# Fitting a helical minibinder to a sigma factor domain

The site posed a mixed chemical problem: small helical residues lay between a partly hydrophobic loop and a cluster of carboxylates, so a partner had to fit closely while compensating polar groups for the water it displaced. The target was an RNA polymerase sigma factor 70 region 4 type 2 domain-containing protein from Arcobacter sp. FWKO B.

Target sequence: MAVLDITGAVASNIKILQGELKNEKELIEVLKKRLTKKEFKVFVAMEEGIDESKIADMVKMDEDGVAETYQTVIKKLNQEKLKQELTL

Starting binder, 76 residues: PSIAELEAEVAELPKHVSDKQGAEIHRRYVEMKPGQIAAAEAAGDTKKAARLRRMLRRAVENRIEQLRYLLRKLLQ

Predicted starting complex, target first:
């Protein structure tokens, strides 16, 4: 069920990359290392288009918490250290 | 600017830079979003449709920033 294009999800939320993104497997490994378990789940579910109410149930948050977590992930993706780890 | 206007800018910028990986990634992402938005609108889920539109806009805006960066780097 790999409907989500994780490479696309990552690239679409980063303003400036200074190199090519790593392959999908390596990207997932970096994301799981640098994001909390809930942050990773929220990011993936939001990018898959899953309803925020359903995501909230999945991660045991309210919808405001899901939205905040998603924005936190986007902020982390734009930090230079994480961007360097995501690229070749 | 509208999403259509932003996509026109995306299409114009590649004439001066090469970024094959980024172009393919962007193409796949932006091709999926209109269908998802249309489905949410058809279901009457205006909140989801608005979220998906914001995600699409962000993707296009970020693509423009990336292409501008590559152009600046080329011209330095």
């Amino acid at each position: 069920m790999a409907v989500l294009d994780i490479t696309g999800a990552v690239a679409s939320n980063i303003k400036i990359l200074q190199g090519e993104l790593k392959n999908e497997k390596e990207l997932i490994e970096v994301l799981k290392k640098r994001l909390t378990k809930k942050e990773f789940k929220v990011f993936v579910a939001m990018e898959e288009g899953i309803d925020e109410s359903k995501i909230a149930d999945m991660v045991k948050m309210d919808e405001d918490g899901v939205a905040e977590t998603y924005q936190t992930v986007i902020k982390k993706l734009n930090q230079e250290k994480l961007k360097q780890e995501l690229t070749l | 600017p509208s999403i259509a206007e932003l996509e026109a800018e995306v299409a114009e910028l590649p004439k001066h830079v090469s970024d094959k990986q980024g172009a393919e990634i962007h193409r796949r992402y932006v091709e999926m979003k209109p269908g998802q938005i249309a489905a949410a609108e058809a279901a009457g889920d205006t909140k989801k449709a608005a979220r998906l539109r914001r995600m699409l806009r962000r993707a296009v805006e970020n693509r423009i920033e990336q292409l501008r960066y590559l152009l600046r780097k080329l011209l330095q």

The binder met the site with its second and third helices. Each trial modified the incumbent, the best design up to that point. All structures and binding changes described here were computational predictions, not experimental observations.

## Trial 1: D45Y and R72Y

If D45Y and R72Y were made, predicted binding was likely to be comparable, so the starting design remained the incumbent. The binder's loop residue Asp45 had lain near the like charge of target Asp51, while Arg72 in helix 3 only grazed target Ile16. Neither tyrosine found a lasting partner.

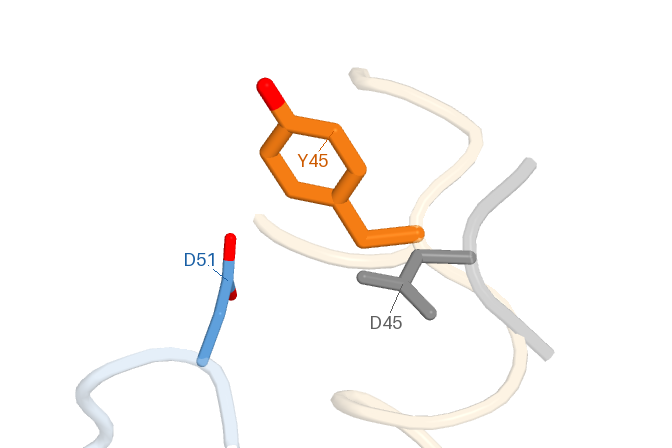
D45Y near target Asp51, with the old side chain gray, the new one orange and target residues blue. Each close-up shows one of several predicted models, with close polar atoms joined by dashes; the text counts only contacts that most of the models share.

## Trial 2: Q21R and Q66E

The predicted affinity conferred by Q21R and Q66E roughly equalled the incumbent's, and neither was kept. In helix 2, Arg21 retained glutamine's hydrogen bond to the backbone of target Leu21 and added a salt bridge with target Glu20. In helix 3, Glu66 still held target Leu17 but no longer packed against Ile16. Gain and loss may have cancelled.

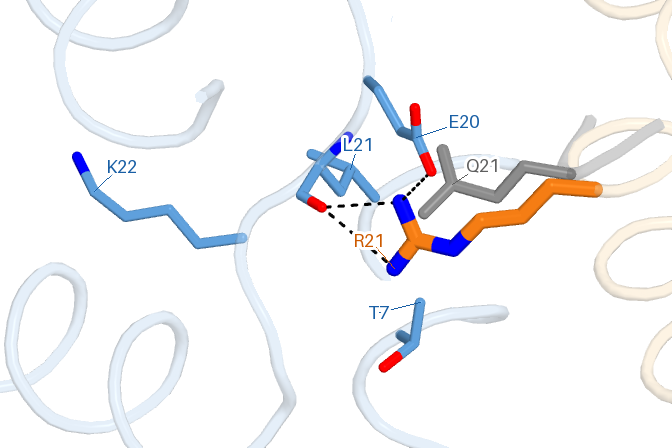
Q21R with target Thr7, Glu20, Leu21 and Lys22.

## Trial 3: K33R

Computed binding strength for the K33R variant seemed higher, and it became the incumbent. Lys33 in helix 2 had scarcely reached target Glu47, whereas arginine formed a salt bridge with its carboxylate and a hydrogen bond to its backbone. The longer reach and multiple donors of the guanidinium group probably explained the gain.

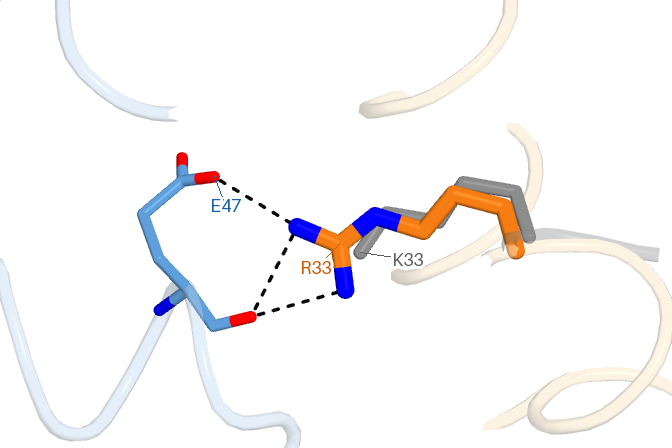
K33R beside target Glu47.

## Trial 4: Q21R and R33K

When Q21R and R33K were tried, modelled binding held steady and the incumbent stayed. Binder Arg21 paired with target Glu20, while the restored Lys33 gave up the bonds to target Glu47. One salt bridge may simply have replaced another.

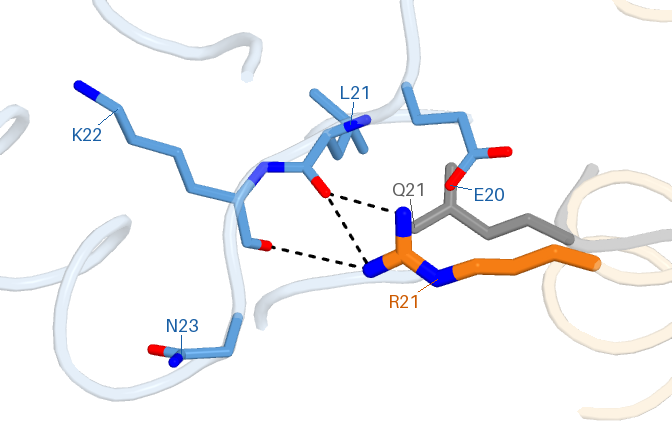
Q21R with target Glu20, Leu21, Lys22 and Asn23.

## Trial 5: Y29R and K47E

With Y29R and K47E in place, predicted binding fell sharply, and the pair was discarded. Tyr29 in helix 2 had rested against target Gly8 and Ser12 and hydrogen-bonded to target Glu47. Binder Lys47 in helix 3 had paired with target Glu52 and Glu63. The variant could not be placed reliably, leaving its contacts unknown, but either losing the ring or reversing the charge could have been costly.

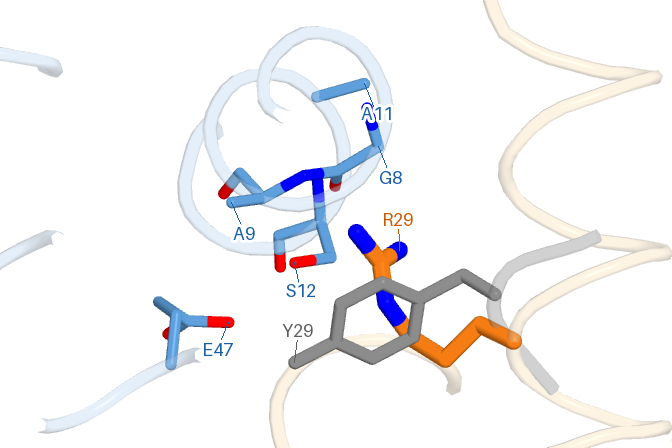
Y29R overlaid on the earlier design's pose, with target Gly8, Ala9, Ser12 and Glu47.

## Trial 6: M55W

For the M55W variant, binding was expected to be on par with the incumbent's, so methionine stayed. Like Met55 in helix 3, tryptophan lay against target Glu47; it also reached target Tyr70 and hydrogen-bonded to the Met46 backbone. However, binder Tyr29 lost its hydrogen bond to target Glu47, one of several rearrangements that perhaps offset these additions.

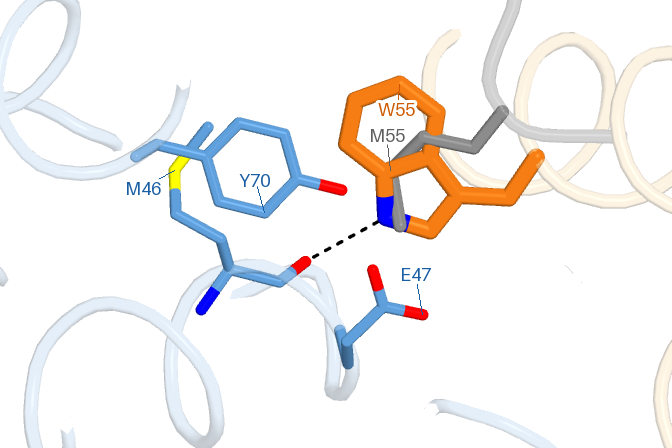
M55W among target Met46, Glu47 and Tyr70.

## Trial 7: K48H

If K48H was made, computed binding was likely to be comparable, and the incumbent stood. Lys48 in helix 3 had formed a salt bridge with target Asp51. Histidine kept the packing there but exchanged the ion pair for a hydrogen bond to the backbone of target Gly49, apparently an even trade.

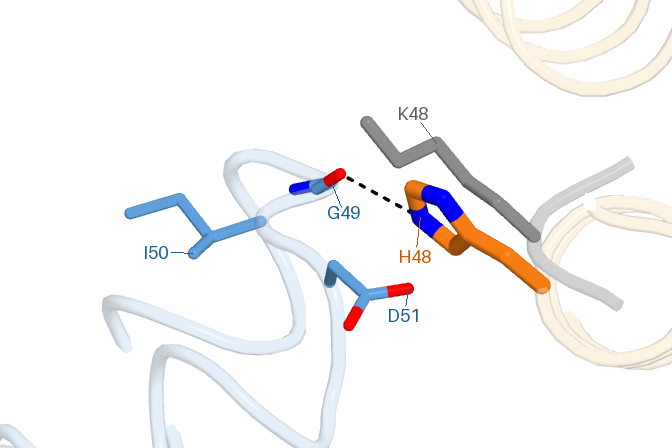
K48H beside target Gly49, Ile50 and Asp51.

## Trial 8: K48T and N62D

The predicted affinity conferred by K48T and N62D trailed the incumbent's, and both were dropped. Binder Thr48 could not maintain the salt bridge to target Asp51. Asn62 in helix 3 had hydrogen-bonded to the backbone of target Ser12 and packed against Ile14 and Lys15; aspartate, lacking the amide donor, only brushed them. Either loss could have contributed.

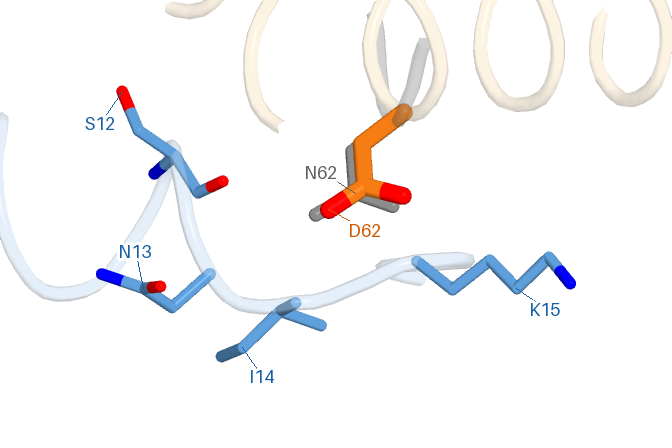
N62D with target Ser12, Asn13, Ile14 and Lys15.

## Trial 9: Q21R and P34M

Modelled binding strength for the variant with Q21R and P34M seemed higher, making it the incumbent. Binder Arg21 again paired with target Glu20, now with binder Arg33 also present. Neither proline nor methionine at position 34 in helix 2 made steady contact, although replacing proline can regularize a helix. Binder Met32 also gained packing against target Leu4. The contributions of the two substitutions could not be separated.

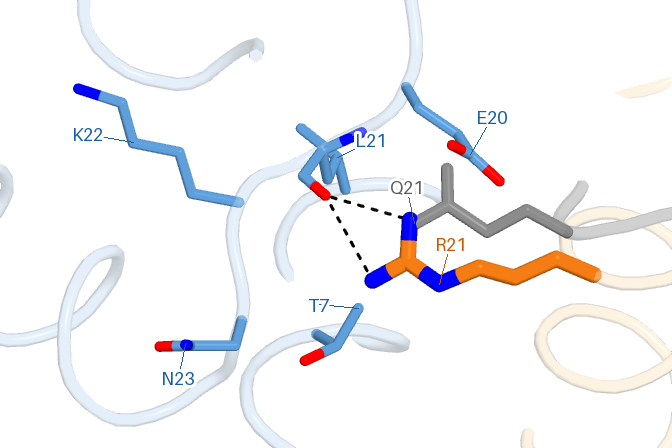
Q21R with target Thr7 and Glu20 through Asn23.

## Trial 10: P14E and D45K

When P14E and D45K were tried, predicted binding rose, and both were carried forward. In the binder's loop, Lys45 turned a like-charge encounter with target Asp51 into a salt bridge. Position 14 in helix 1 had no lasting contact before or after. The charge reversal offered a plausible explanation, but removing a helical proline might also have helped.

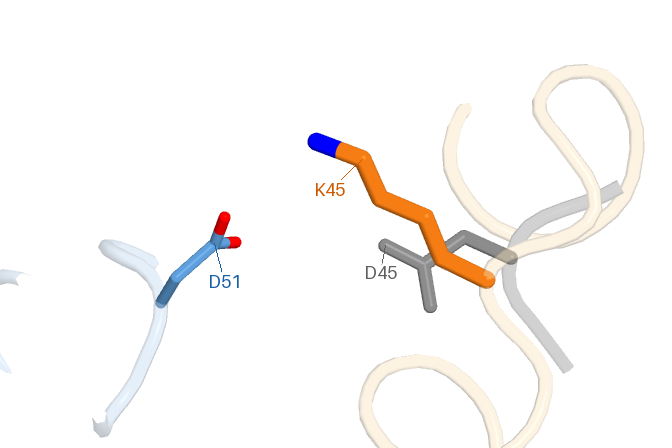
D45K beside target Asp51.

## Trial 11: E31A and M32R

With E31A and M32R in place, computed binding stayed level, and neither was adopted. Position 31 in helix 2 had no steady partner in either form. Its neighbour Met32 had grazed target Glu47, and arginine merely skimmed target Ala2, Val3 and Glu48 without forming a salt bridge.

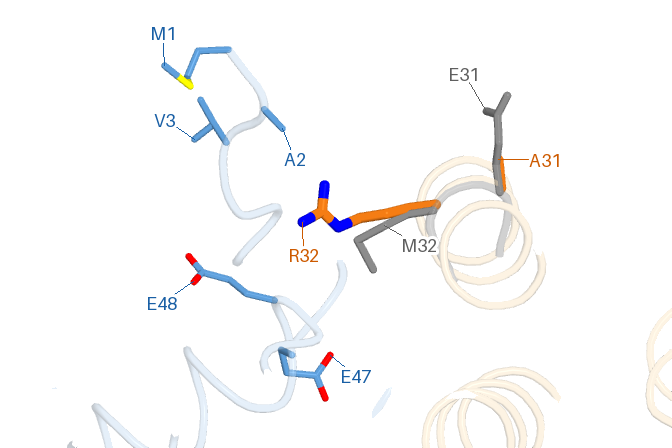
M32R and E31A with target Ala2, Val3, Glu47 and Glu48.

## Trial 12: R51D and Q66V

For the variant with R51D and Q66V, binding was expected to be far weaker, and the incumbent remained. Arg51 in helix 3 had hydrogen-bonded to the backbones of target Met46 and Ile50. Aspartate lost those bonds and put a negative charge near target Glu52. Binder Val66 still packed against target Leu17 but lost the hydrogen bond to its backbone. Repulsion probably compounded the missing bonds.

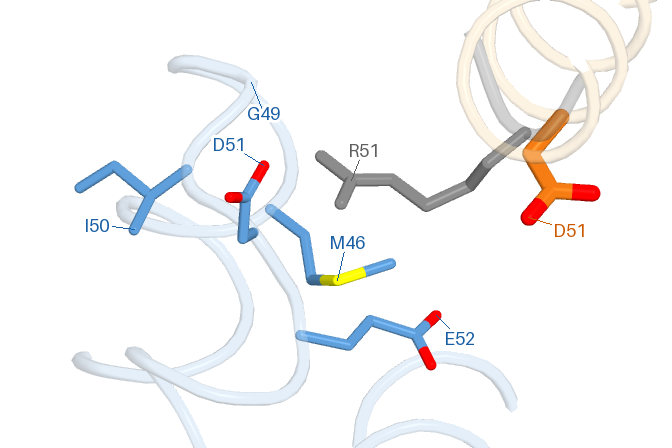
R51D with target Met46 and Gly49 through Glu52.

## Trial 13: Y29N and Q66I

If Y29N and Q66I were made, predicted binding was likely to be far poorer, so both were rejected. No dependable binding arrangement emerged. Asparagine lacked the ring with which binder Tyr29 had covered target Gly8, Ala9 and Ser12, and isoleucine lacked the amide of binder Gln66, but either explanation remained conjecture.

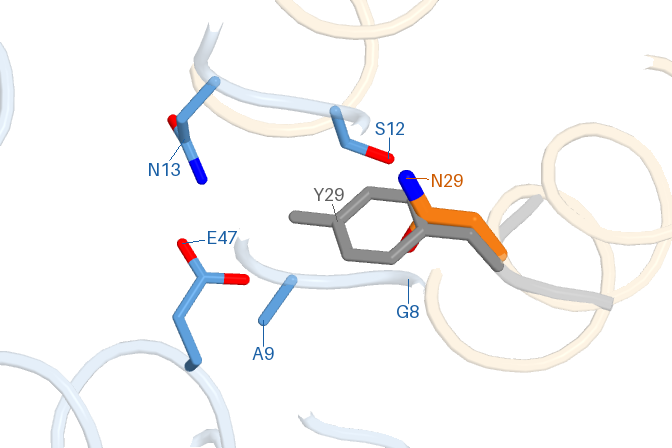
Y29N overlaid on the earlier design's pose, with target Gly8, Ala9, Ser12 and Glu47.

## Trial 14: K45E and R51H

The modelled affinity conferred by K45E and R51H trailed the incumbent's, and neither was kept. Binder Glu45 forfeited the salt bridge with target Asp51. Binder His51, shorter than arginine and usually neutral, lost the backbone hydrogen bonds and hardly reached target Met46 and Glu52. Withdrawing positive charge from this acidic patch probably contributed.

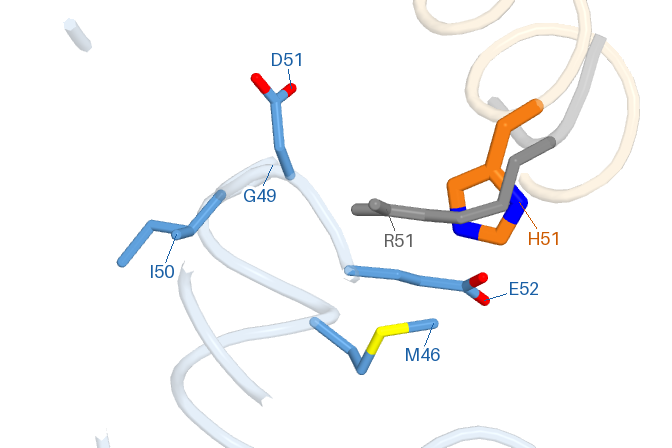
R51H with target Met46 and Gly49 through Glu52.

## Trial 15: R33Y and R58V

Predicted binding strength for the variant with R33Y and R58V seemed far lower, so both arginines stayed. Binder Tyr33 lost the bonds to target Glu47 and only brushed target Tyr70. In helix 3, valine could not replace the hydrogen bond from Arg58 to target Asn13. The binder also shifted, and its Arg21 exchanged target Glu20 for Asp5, suggesting that one or both replaced arginines had helped to position it.

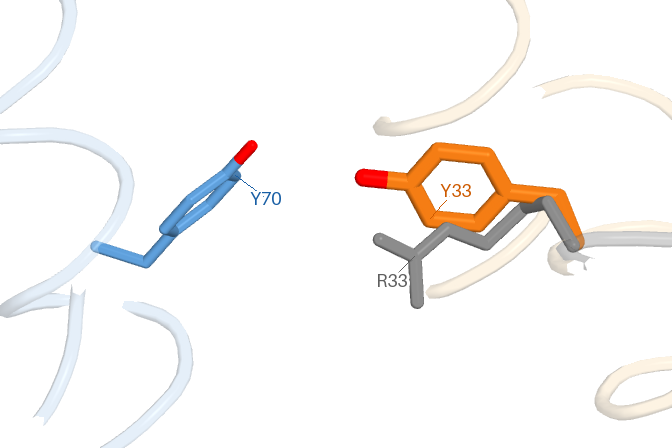
R33Y near target Tyr70, with the old binder overlaid on the new pose.

## Trial 16: M32W and A59Q

When M32W and A59Q were tried, computed binding dropped, and the incumbent stood. Binder Trp32 gained packing against target Leu4. In helix 3, Gln59 kept alanine's contact with target Ser12 and added hydrogen bonds to it and to target Glu47. Yet binder Lys45 and Lys48 lost their salt bridges with target Asp51, so the added bulk may have disturbed the fit elsewhere.

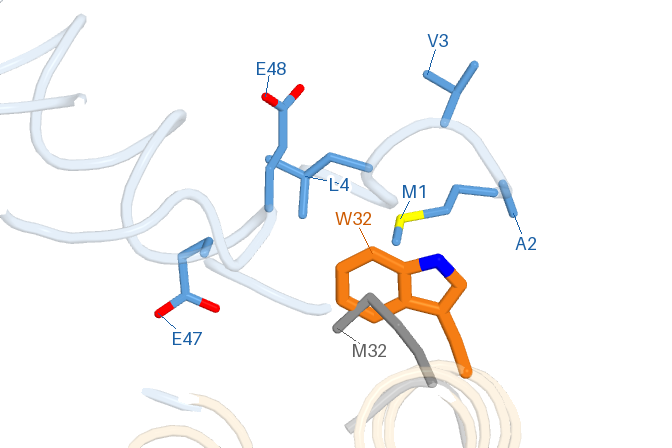
M32W with target Met1 through Leu4, Glu47 and Glu48.

## What the predictions favored

The best design came from trial 10 and carried P14E, Q21R, K33R, P34M and D45K. It was predicted to bind far better than the starting design, with a confidently modelled interface.

Final sequence: PSIAELEAEVAELEKHVSDKRGAEIHRRYVEMRMGQIAAAEAAGKTKKAARLRRMLRRAVENRIEQLRYLLRKLLQ

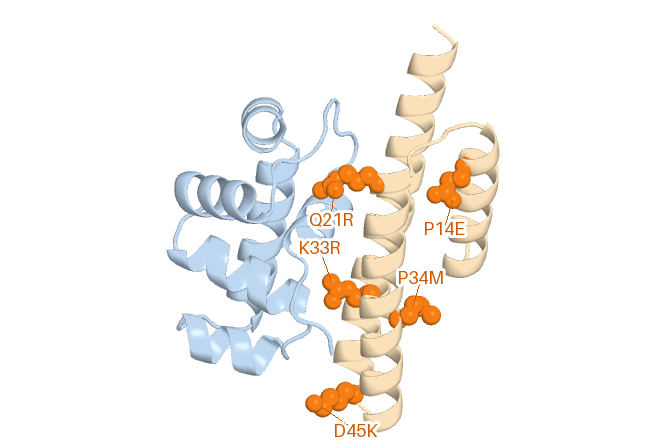
The final complex, with the target pale blue, the binder pale orange and side chains differing from the start as orange spheres.

The predictions favored long, positively charged side chains within reach of the target's carboxylates. Binder Arg33, opposite target Glu47, was the only gain isolated by a single substitution. Binder Arg21, Lys45 and Lys47 paired with target Glu20, Asp51 and Glu63, respectively, while binder Arg51 bonded to the backbone within the acidic patch. Binder position 48 accepted lysine or histidine.

Elsewhere, the preferred binder set aromatic Tyr29 and small Ala59 against the target's helix, and supplied hydrogen bonds through its Arg58, Asn62 and Gln66. Evidence for these positions came only from paired substitutions. With that caution, the predictions argued against acidic residues facing the acidic patch, removing the ring at binder position 29, and replacing the hydrogen-bonding arginines. Extra bulk at binder positions 32, 55 and 59 brought no predicted benefit, even when it added contacts.